# A helical minibinder at the surface of LafD

The starting design was an 87-residue minibinder that laid its third and fourth helices along a largely helical face of LafD from Photobacterium. All structures and outcomes here were computed, with effects on binding predicted from modelled interfaces rather than measured.

Target sequence, possibly one domain of LafD: MPNITLSQLVALRQHLDRTVAESDWDRLQQLDQTLQKVLRNLKGTQLTEDYLQALAHLKNSHQTAIAAVNAAKEQLQQDMNAVGEGKEGLLAYQMAMNMEL

Starting binder: MVDKKEFEKELLEEIENSSNFTEKQKIKAKEIIREYIEKASSGDEVSPSIVFAARILLRFLILKAIAKALEKGYFQKLIDDLEGIPN

Structure prediction before any mutation:
Amino acid sequence: MPNITLSQLVALRQHLDRTVAESDWDRLQQLDQTLQKVLRNLKGTQLTEDYLQALAHLKNSHQTAIAAVNAAKEQLQQDMNAVGEGKEGLLAYQMAMNMEL
Amino acid sequence: MVDKKEFEKELLEEIENSSNFTEKQKIKAKEIIREYIEKASSGDEVSPSIVFAARILLRFLILKAIAKALEKGYFQKLIDDLEGIPN
Repeated sequence: MPNITLSQLVALRQHLDRTVAESDWDRLQQLDQTLQKVLRNLKGTQLTEDYLQALAHLKNSHQTAIAAVNAAKEQLQQDMNAVGEGKEGLLAYQMAMNMEL
Repeated sequence: MVDKKEFEKELLEEIENSSNFTEKQKIKAKEIIREYIEKASSGDEVSPSIVFAARILLRFLILKAIAKALEKGYFQKLIDDLEGIPN
């Protein structure tokens, strides 16, 4: 896409929100790289108020994504502490019931 | 493209340099990662406990890397620059 429209910015924010809701962290990393390219394409352009509002929403969604990744990371840290305490058998049972990883 | 040996090296270095682990935890985490990668590469069976422990360690390090990339990434700098441009 050679040009970035307002509707494309809104769609990217919605995609970011959905990616976070689905806990698709690999896609989130790819999406972050795409978002950086989009923002570079807007550099030097005089942005109307509706574009600035869409960017503010995108910024908020990105901040939420950071918080979500860190929360997931902190939960895994607690699980890793249990492994270090020799509780890996109980943890393996719990993870199998959740079907994570 | 990620080379498995290069990935293993980076993973072990992240564990060694982590402030989130005690020295005992670093030793155990490195043993689990080495055993998992070695046996998975050779097709040998790995105990369920080691599989889950390795997946947890691996996922934690992946999430740590993703969080670091998002926090230090150019997105926040780029959007701050765009917001500072006079309208």

Binder helix 3 ran from target M95 past M80 and L76 to L28 and I66. Helix 4 set F75, L78, I79 and L82 against a leucine-rich patch around target L39 and L55, while binder D80 and E83 formed salt bridges with target K59. Each round altered the incumbent, the best design so far, and was judged against it.

## The faces of helices 3 and 4

Round 1 combined L63->V, A69->G and E83->A. L63 had rested on target W25, A72, K73 and L76, A69 had grazed Q29 and D32, and E83 had paired with K59. Predicted binding was about the same. Valine gave up target W25 and the salt bridge disappeared, suggesting that neither contact was essential.

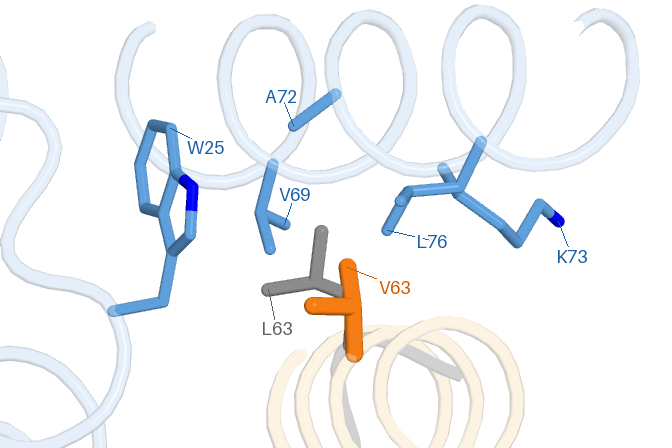
L63->V near target W25, A72, K73 and L76, with the old side chain gray, the new one orange and target residues blue. Only one of the repeated predictions is pictured each time, with dashes for its possible hydrogen bonds; some don't hold up in repeat predictions, and the text doesn't count them.

In round 2, F75->Y and I79->S changed a ring lodged among target L35, L39, L58, K59 and H62 and an isoleucine against L55 and K59. The variant was expected to be a weaker binder. It could not be placed reliably, but two added hydroxyls plausibly suited this greasy patch poorly.

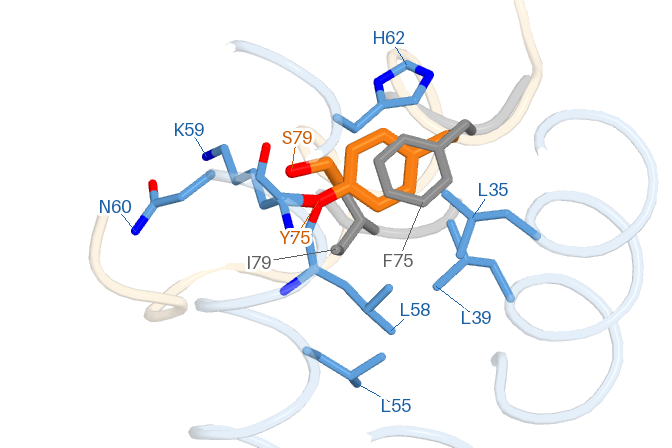
F75->Y and I79->S near target L35, L39, L55, L58, K59 and H62.

Round 3 tried A69->L, at the fringe by target Q29 and D32, with L78->Y, where leucine had covered target Q36, L39 and R40. Predicted affinity hardly moved. Tyrosine kept the same partners and L69 only brushed target Q29, so the extra bulk apparently added little.

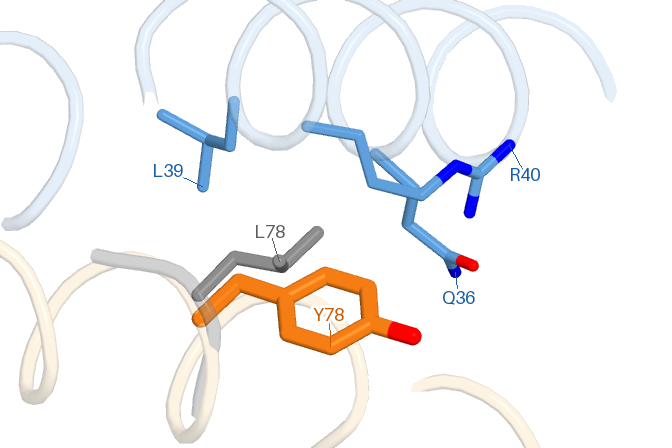
L78->Y beside target Q36, L39 and R40.

Round 4 brought F60->I and L70->K. F60 had spanned target K73, L76, Q77 and M80, and L70 had sat among target L28, D32, H62 and I66. This pair was predicted to bind far more weakly. No dependable pose emerged; shrinking one hydrophobic anchor and charging another could each have contributed.

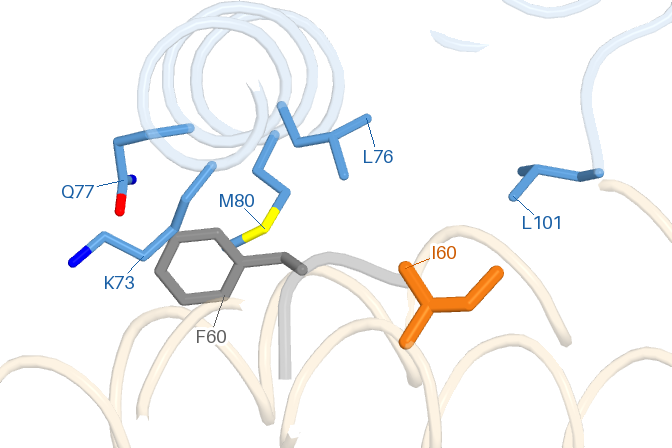
F60->I, laid onto the earlier design's pose, near target K73, L76, Q77 and M80.

## Helix 2, the target's C-terminal stretch and the flanks

Round 5 introduced I32->Y and S49->H, where isoleucine had scarcely reached target V83 and serine had lain against E88. The design was predicted to bind far more tightly and became the incumbent. In a shifted pose, Y32 lay on target M99 and hydrogen-bonded to the E100 backbone, while H49 skimmed target V83 and E88. Binder N20, E35 and Y36 picked up target D26, M95 and E88, respectively. Recruiting helix 2 probably helped, although the two substitutions were not separated.

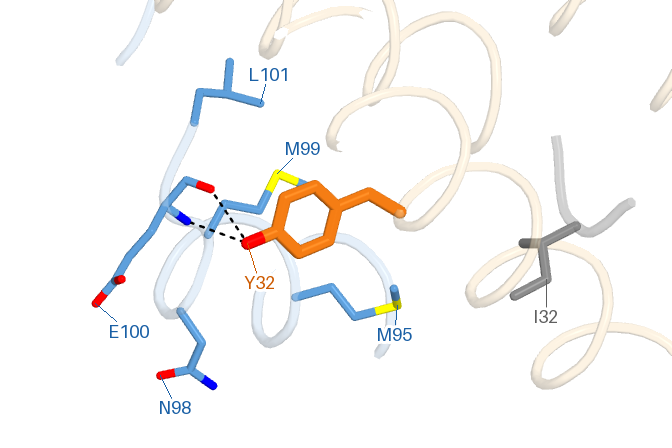
I32->Y near target M95, M99, E100 and L101, with the old binder laid onto the new pose.

K64->L and I79->F followed in round 6. K64 had touched target K73 and L101 and hydrogen-bonded to the M99 backbone; I79 had met target L55 and K59. No real change in affinity was predicted. Leucine kept those neighbours without the hydrogen bond. F79 reached target L39, L58, K59 and H62, but binder F75 lost L58 and K59, suggesting that one ring merely took over from another.

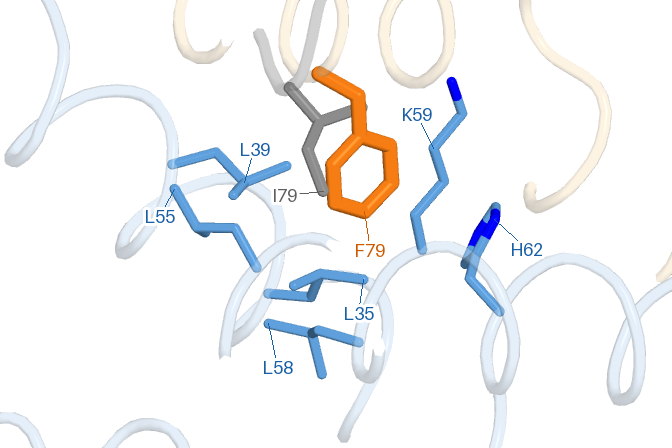
I79->F among target L39, L55, L58, K59 and H62.

Round 7 paired R59->K, at a glancing contact with target L76, with K64->A, at the lysine beside target K73, M99 and L101. The variant was expected to bind about as well. The new lysine settled on target L76 while alanine kept only faint contacts, so the long side chain at 64 seemed dispensable.

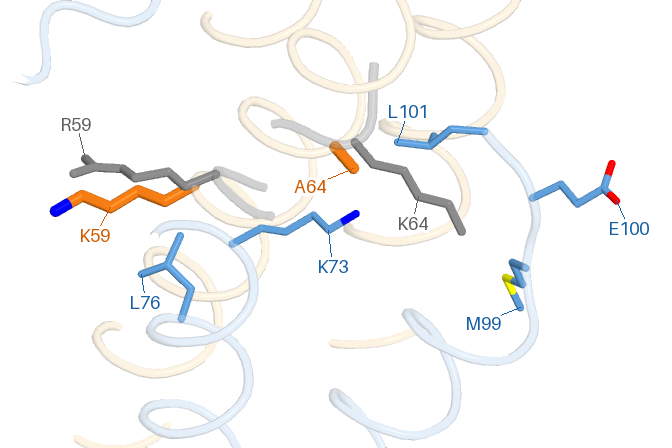
K64->A and R59->K near target K73, L76, M99 and L101.

Round 8 made Y36->F and E83->L. Y36 had hydrogen-bonded to the backbone of target E88 and covered L91, A92 and M95, while E83 had paired with target K59. The result was expected to be a much weaker binder. L83 found target L52 and L55, but the pose moved, F36 held no steady contact, and binder Y32 left target M99 and E100. Losing the hydroxyl may have loosened helix 2 in this design, though neither substitution was tested alone.

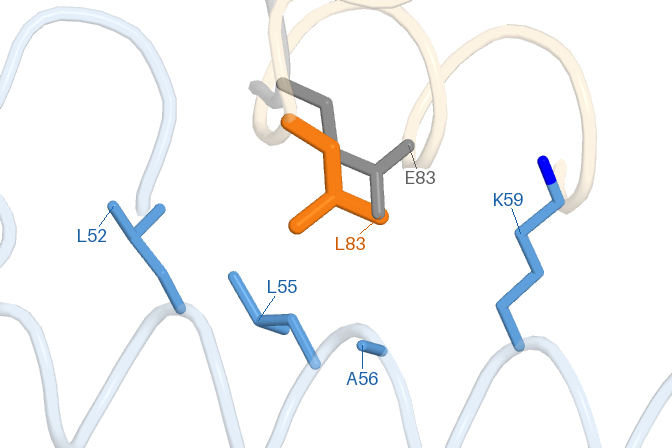
E83->L near target L52, L55, A56 and K59.

## Helix 3 and the surface around target M80

In round 9, F52->I and I56->L altered a ring on target V83 and an isoleucine on L76, D79 and M80. Predicted to bind more tightly, this design became the incumbent. I52 retained target V83, L56 retained D79 and M80, and binder F21 and H49 gained target L101 and G84, respectively. The helix may have seated better, but the substituted residues' own contacts did not explain the gain.

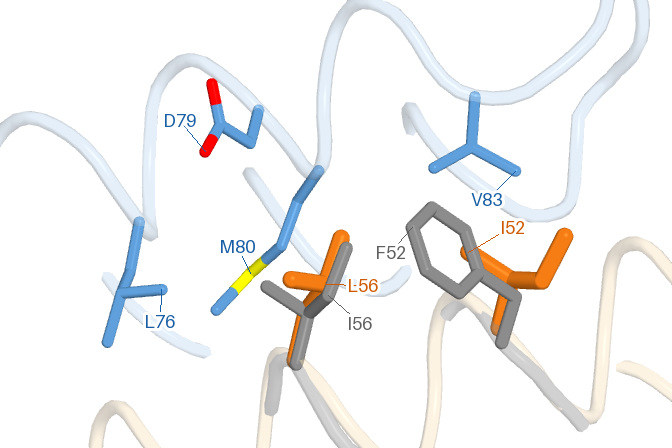
I56->L and F52->I against target L76, D79, M80 and V83.

Round 10 tested L61->K and L70->K, replacing one leucine on target M99 and L101 and another on L28, D32 and I66. The variant was predicted to bind far more weakly. That was despite hydrogen bonds from K61 to the backbones of target M95, A96 and M99, and a salt bridge from K70 to target D32. These probably failed to repay the cost of stripping water from the charges.

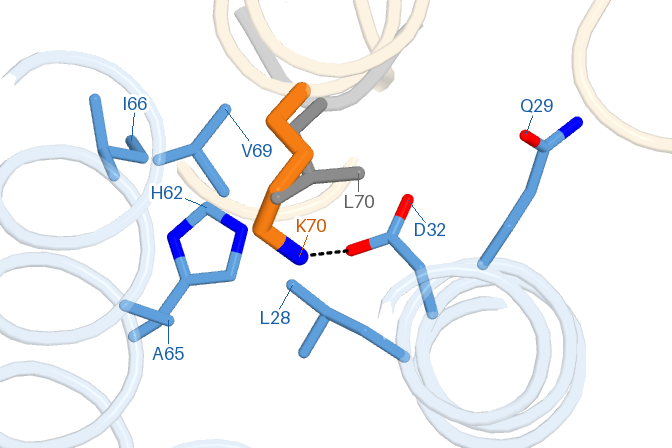
L70->K among target L28, D32, H62 and I66.

Round 11 coupled Y36->F with A53->L. Y36 had held the target E88 backbone and L91, A92 and M95; A53 had lightly touched target V83, E88, G89 and A92. Predicted binding stayed level. F36 kept its hydrophobic partners, and L53 filled in against target M80, V83, G84, E88 and G89. The hydroxyl was thus not always needed, perhaps because added packing compensated here.

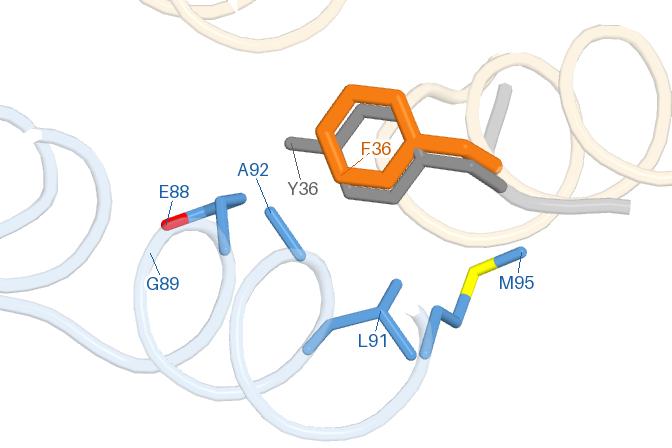
Y36->F beside target E88, L91, A92 and M95.

For round 12, L56->R and E71->V replaced a leucine on target D79 and M80 and a glutamate that touched target I66 and hydrogen-bonded to N70. Expected affinity was essentially unchanged. Arginine kept the packing, bonded to the target D79 backbone and paired with E85, while valine retained only I66. Gains and losses may have cancelled.

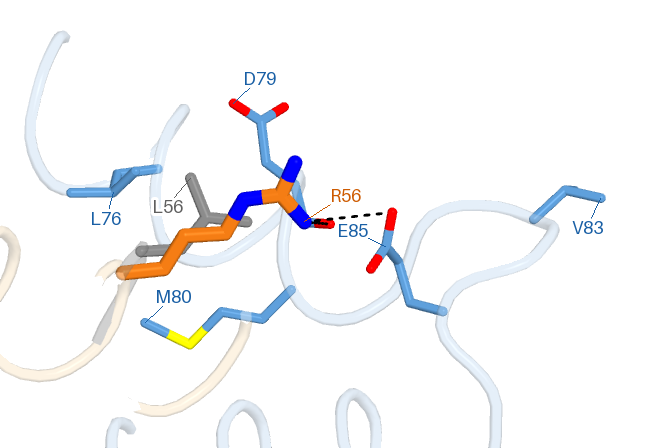
L56->R near target D79, M80, V83 and E85.

## Rim positions and the central helical face

Round 13 combined N20->H, in a loop hydrogen-bonded to target D26 and Q29, with L82->F, which faced target L39, L42, L47 and L55. It was predicted to bind much as the incumbent did. Histidine preserved both bonds and phenylalanine added target K43, so each seemed to do its predecessor's job.

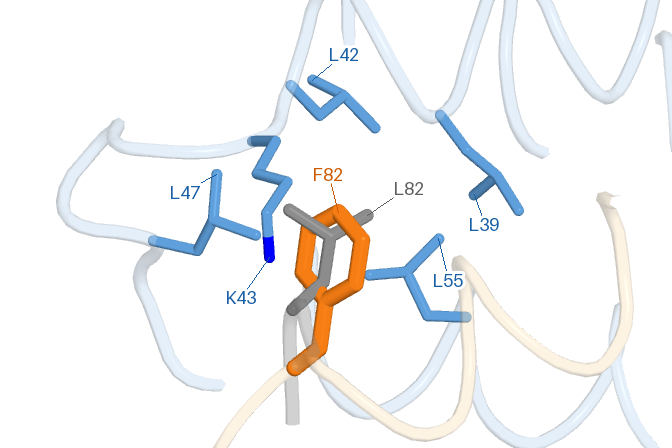
L82->F among target L39, L42, K43, L47 and L55.

In round 14 came L61->I and Y74->K. L61 had leaned on target M99 and L101, and the backbone of Y74 had hydrogen-bonded to target Q36. The predicted difference in binding was negligible. Both interactions survived, presumably because isoleucine was still hydrophobic and a backbone bond needed no particular side chain.

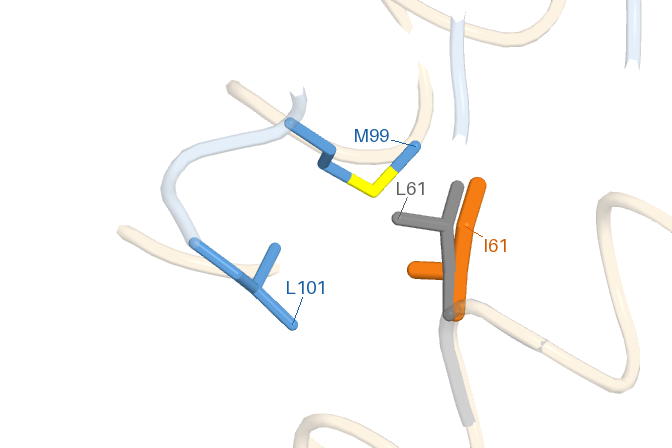
L61->I against target M99 and L101.

Round 15 introduced Q25->A and L56->P, where glutamine had touched target L101 and leucine had covered D79 and M80. This design was expected to be a far weaker binder. The pose shifted, A25 only grazed target M80 and G84, P56 kept just M80, and binder N20 lost its hydrogen bonds. Proline, lacking a backbone NH, probably distorted helix 3 at a site that had tolerated even arginine.

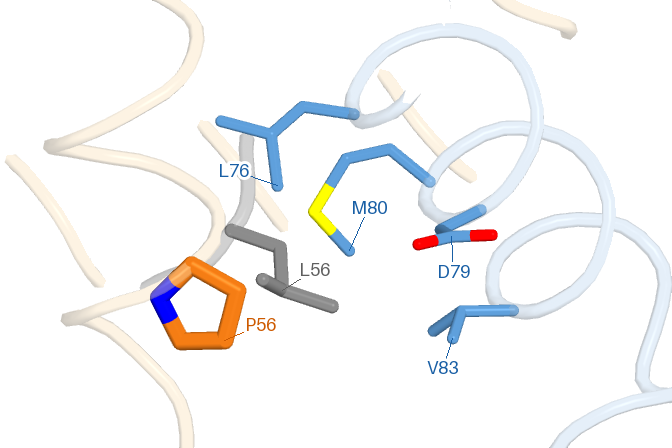
L56->P near target L76, D79, M80 and V83.

Round 16 joined A53->N, loosely adjacent to target V83, E88, G89 and A92, with L63->V, where leucine had met target W25, A72, K73 and L76. Binding was predicted to be comparable. Asparagine lay against target E88 and valine again relinquished W25, reinforcing the impression that this contact was optional.

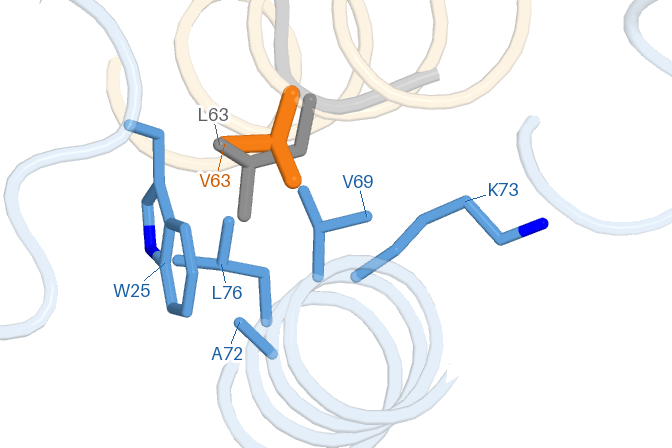
L63->V beside target W25, V69, A72, K73 and L76.

Round 17 made I66->Y and I79->D, replacing one isoleucine on target W25, Q29 and V69 and another on L55 and K59. The variant was predicted to bind more weakly. Y66 hydrogen-bonded to the backbone of target L28, a residue that binder L70 no longer touched, and D79 paired with target K59 but left L55. Crowding near L70, or charge in the leucine patch, could have been responsible.

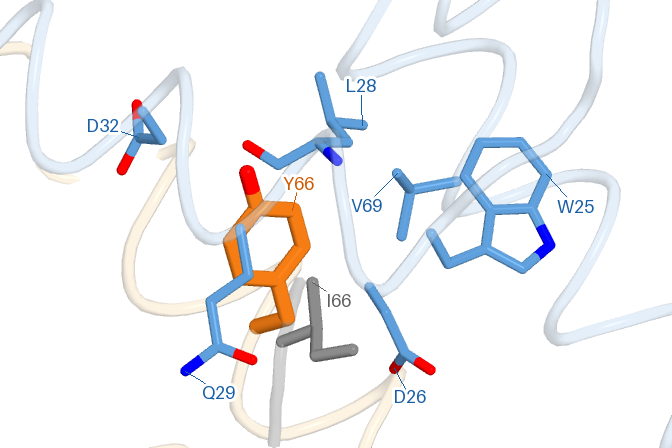
I66->Y near target W25, L28, Q29, D32 and V69.

Round 18 combined R59->K, L63->V and E83->L. R59 had lain on target L76, L63 on target W25, A72, K73 and L76, and E83 had paired with target K59. The combination was expected to be a stronger binder and became the incumbent. Lysine kept target L76, valine exchanged W25 for V69, and leucine covered L52, L55 and A56. Extended hydrophobic packing was a plausible cause, but each substitution had appeared in earlier combinations without a gain, so none earned sole credit.

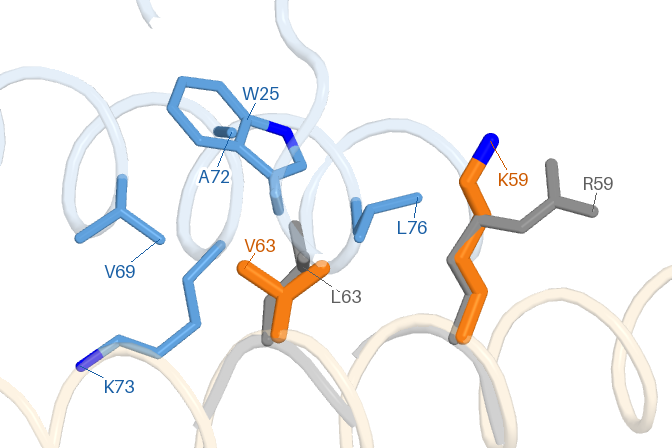
L63->V and R59->K near target W25, V69, A72, K73 and L76.

Round 19 tried A53->S, L57->D and D80->E. A53 had skirted target V83, E88, G89 and A92, L57 had nestled against target M80, A96 and M99, and D80 had paired with target K59. The design was predicted to bind more weakly. S53 hydrogen-bonded to target K87, but D57 scarcely reached M80, E80 lost the salt bridge, and binder Y32 released the target's tail. A carboxylate among methionines seemed the likeliest liability.

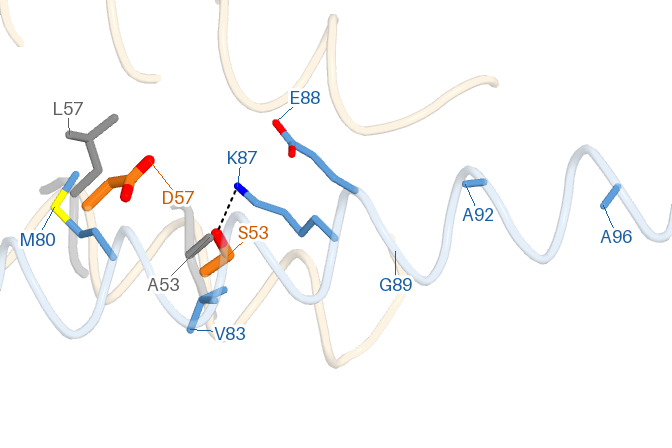
L57->D and A53->S near target M80, V83, K87 and A96.

## The interface as a whole

The best design came from round 18. It carried I32->Y, S49->H, F52->I, I56->L, R59->K, L63->V and E83->L, and was predicted to bind far more tightly than the start.

Final binder: MVDKKEFEKELLEEIENSSNFTEKQKIKAKEYIREYIEKASSGDEVSPHIVIAARLLLKFLIVKAIAKALEKGYFQKLIDDLLGIPN

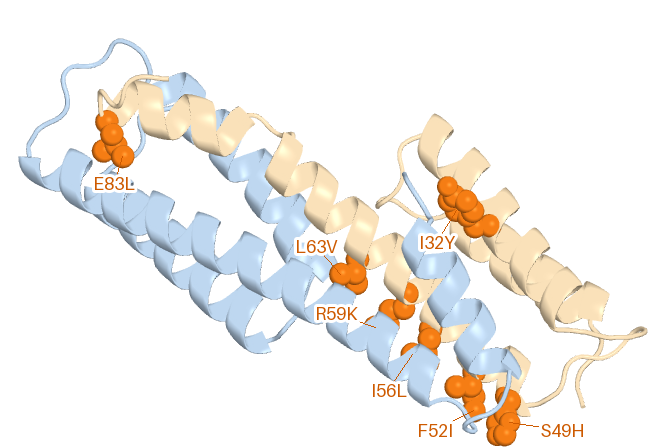
The final complex, with the target pale blue, the binder pale orange and side chains that differ from the start as orange spheres.

The predictions favored a continuous hydrophobic face on helix 3, with binder L57 and F60 at target M80, an aliphatic residue at 61 against the target's tail, and L70 between target L28 and I66. On helix 4 they favored F75 and nonpolar side chains at 79, 82 and, in the final combination, 83 over the target's leucines. The largest gain accompanied a pose in which binder Y32 and Y36 offered both aromatic surface and hydrogen bonds to the target's C-terminal stretch.

Binder positions 53, 64 and 74 appeared more forgiving. Judging from combined substitutions, the predictions disfavored charge at 57 or 70, small polar or acidic residues at 79, and proline within helix 3. On these hydrophobic patches, they favored keeping nonpolar packing even over gaining a salt bridge.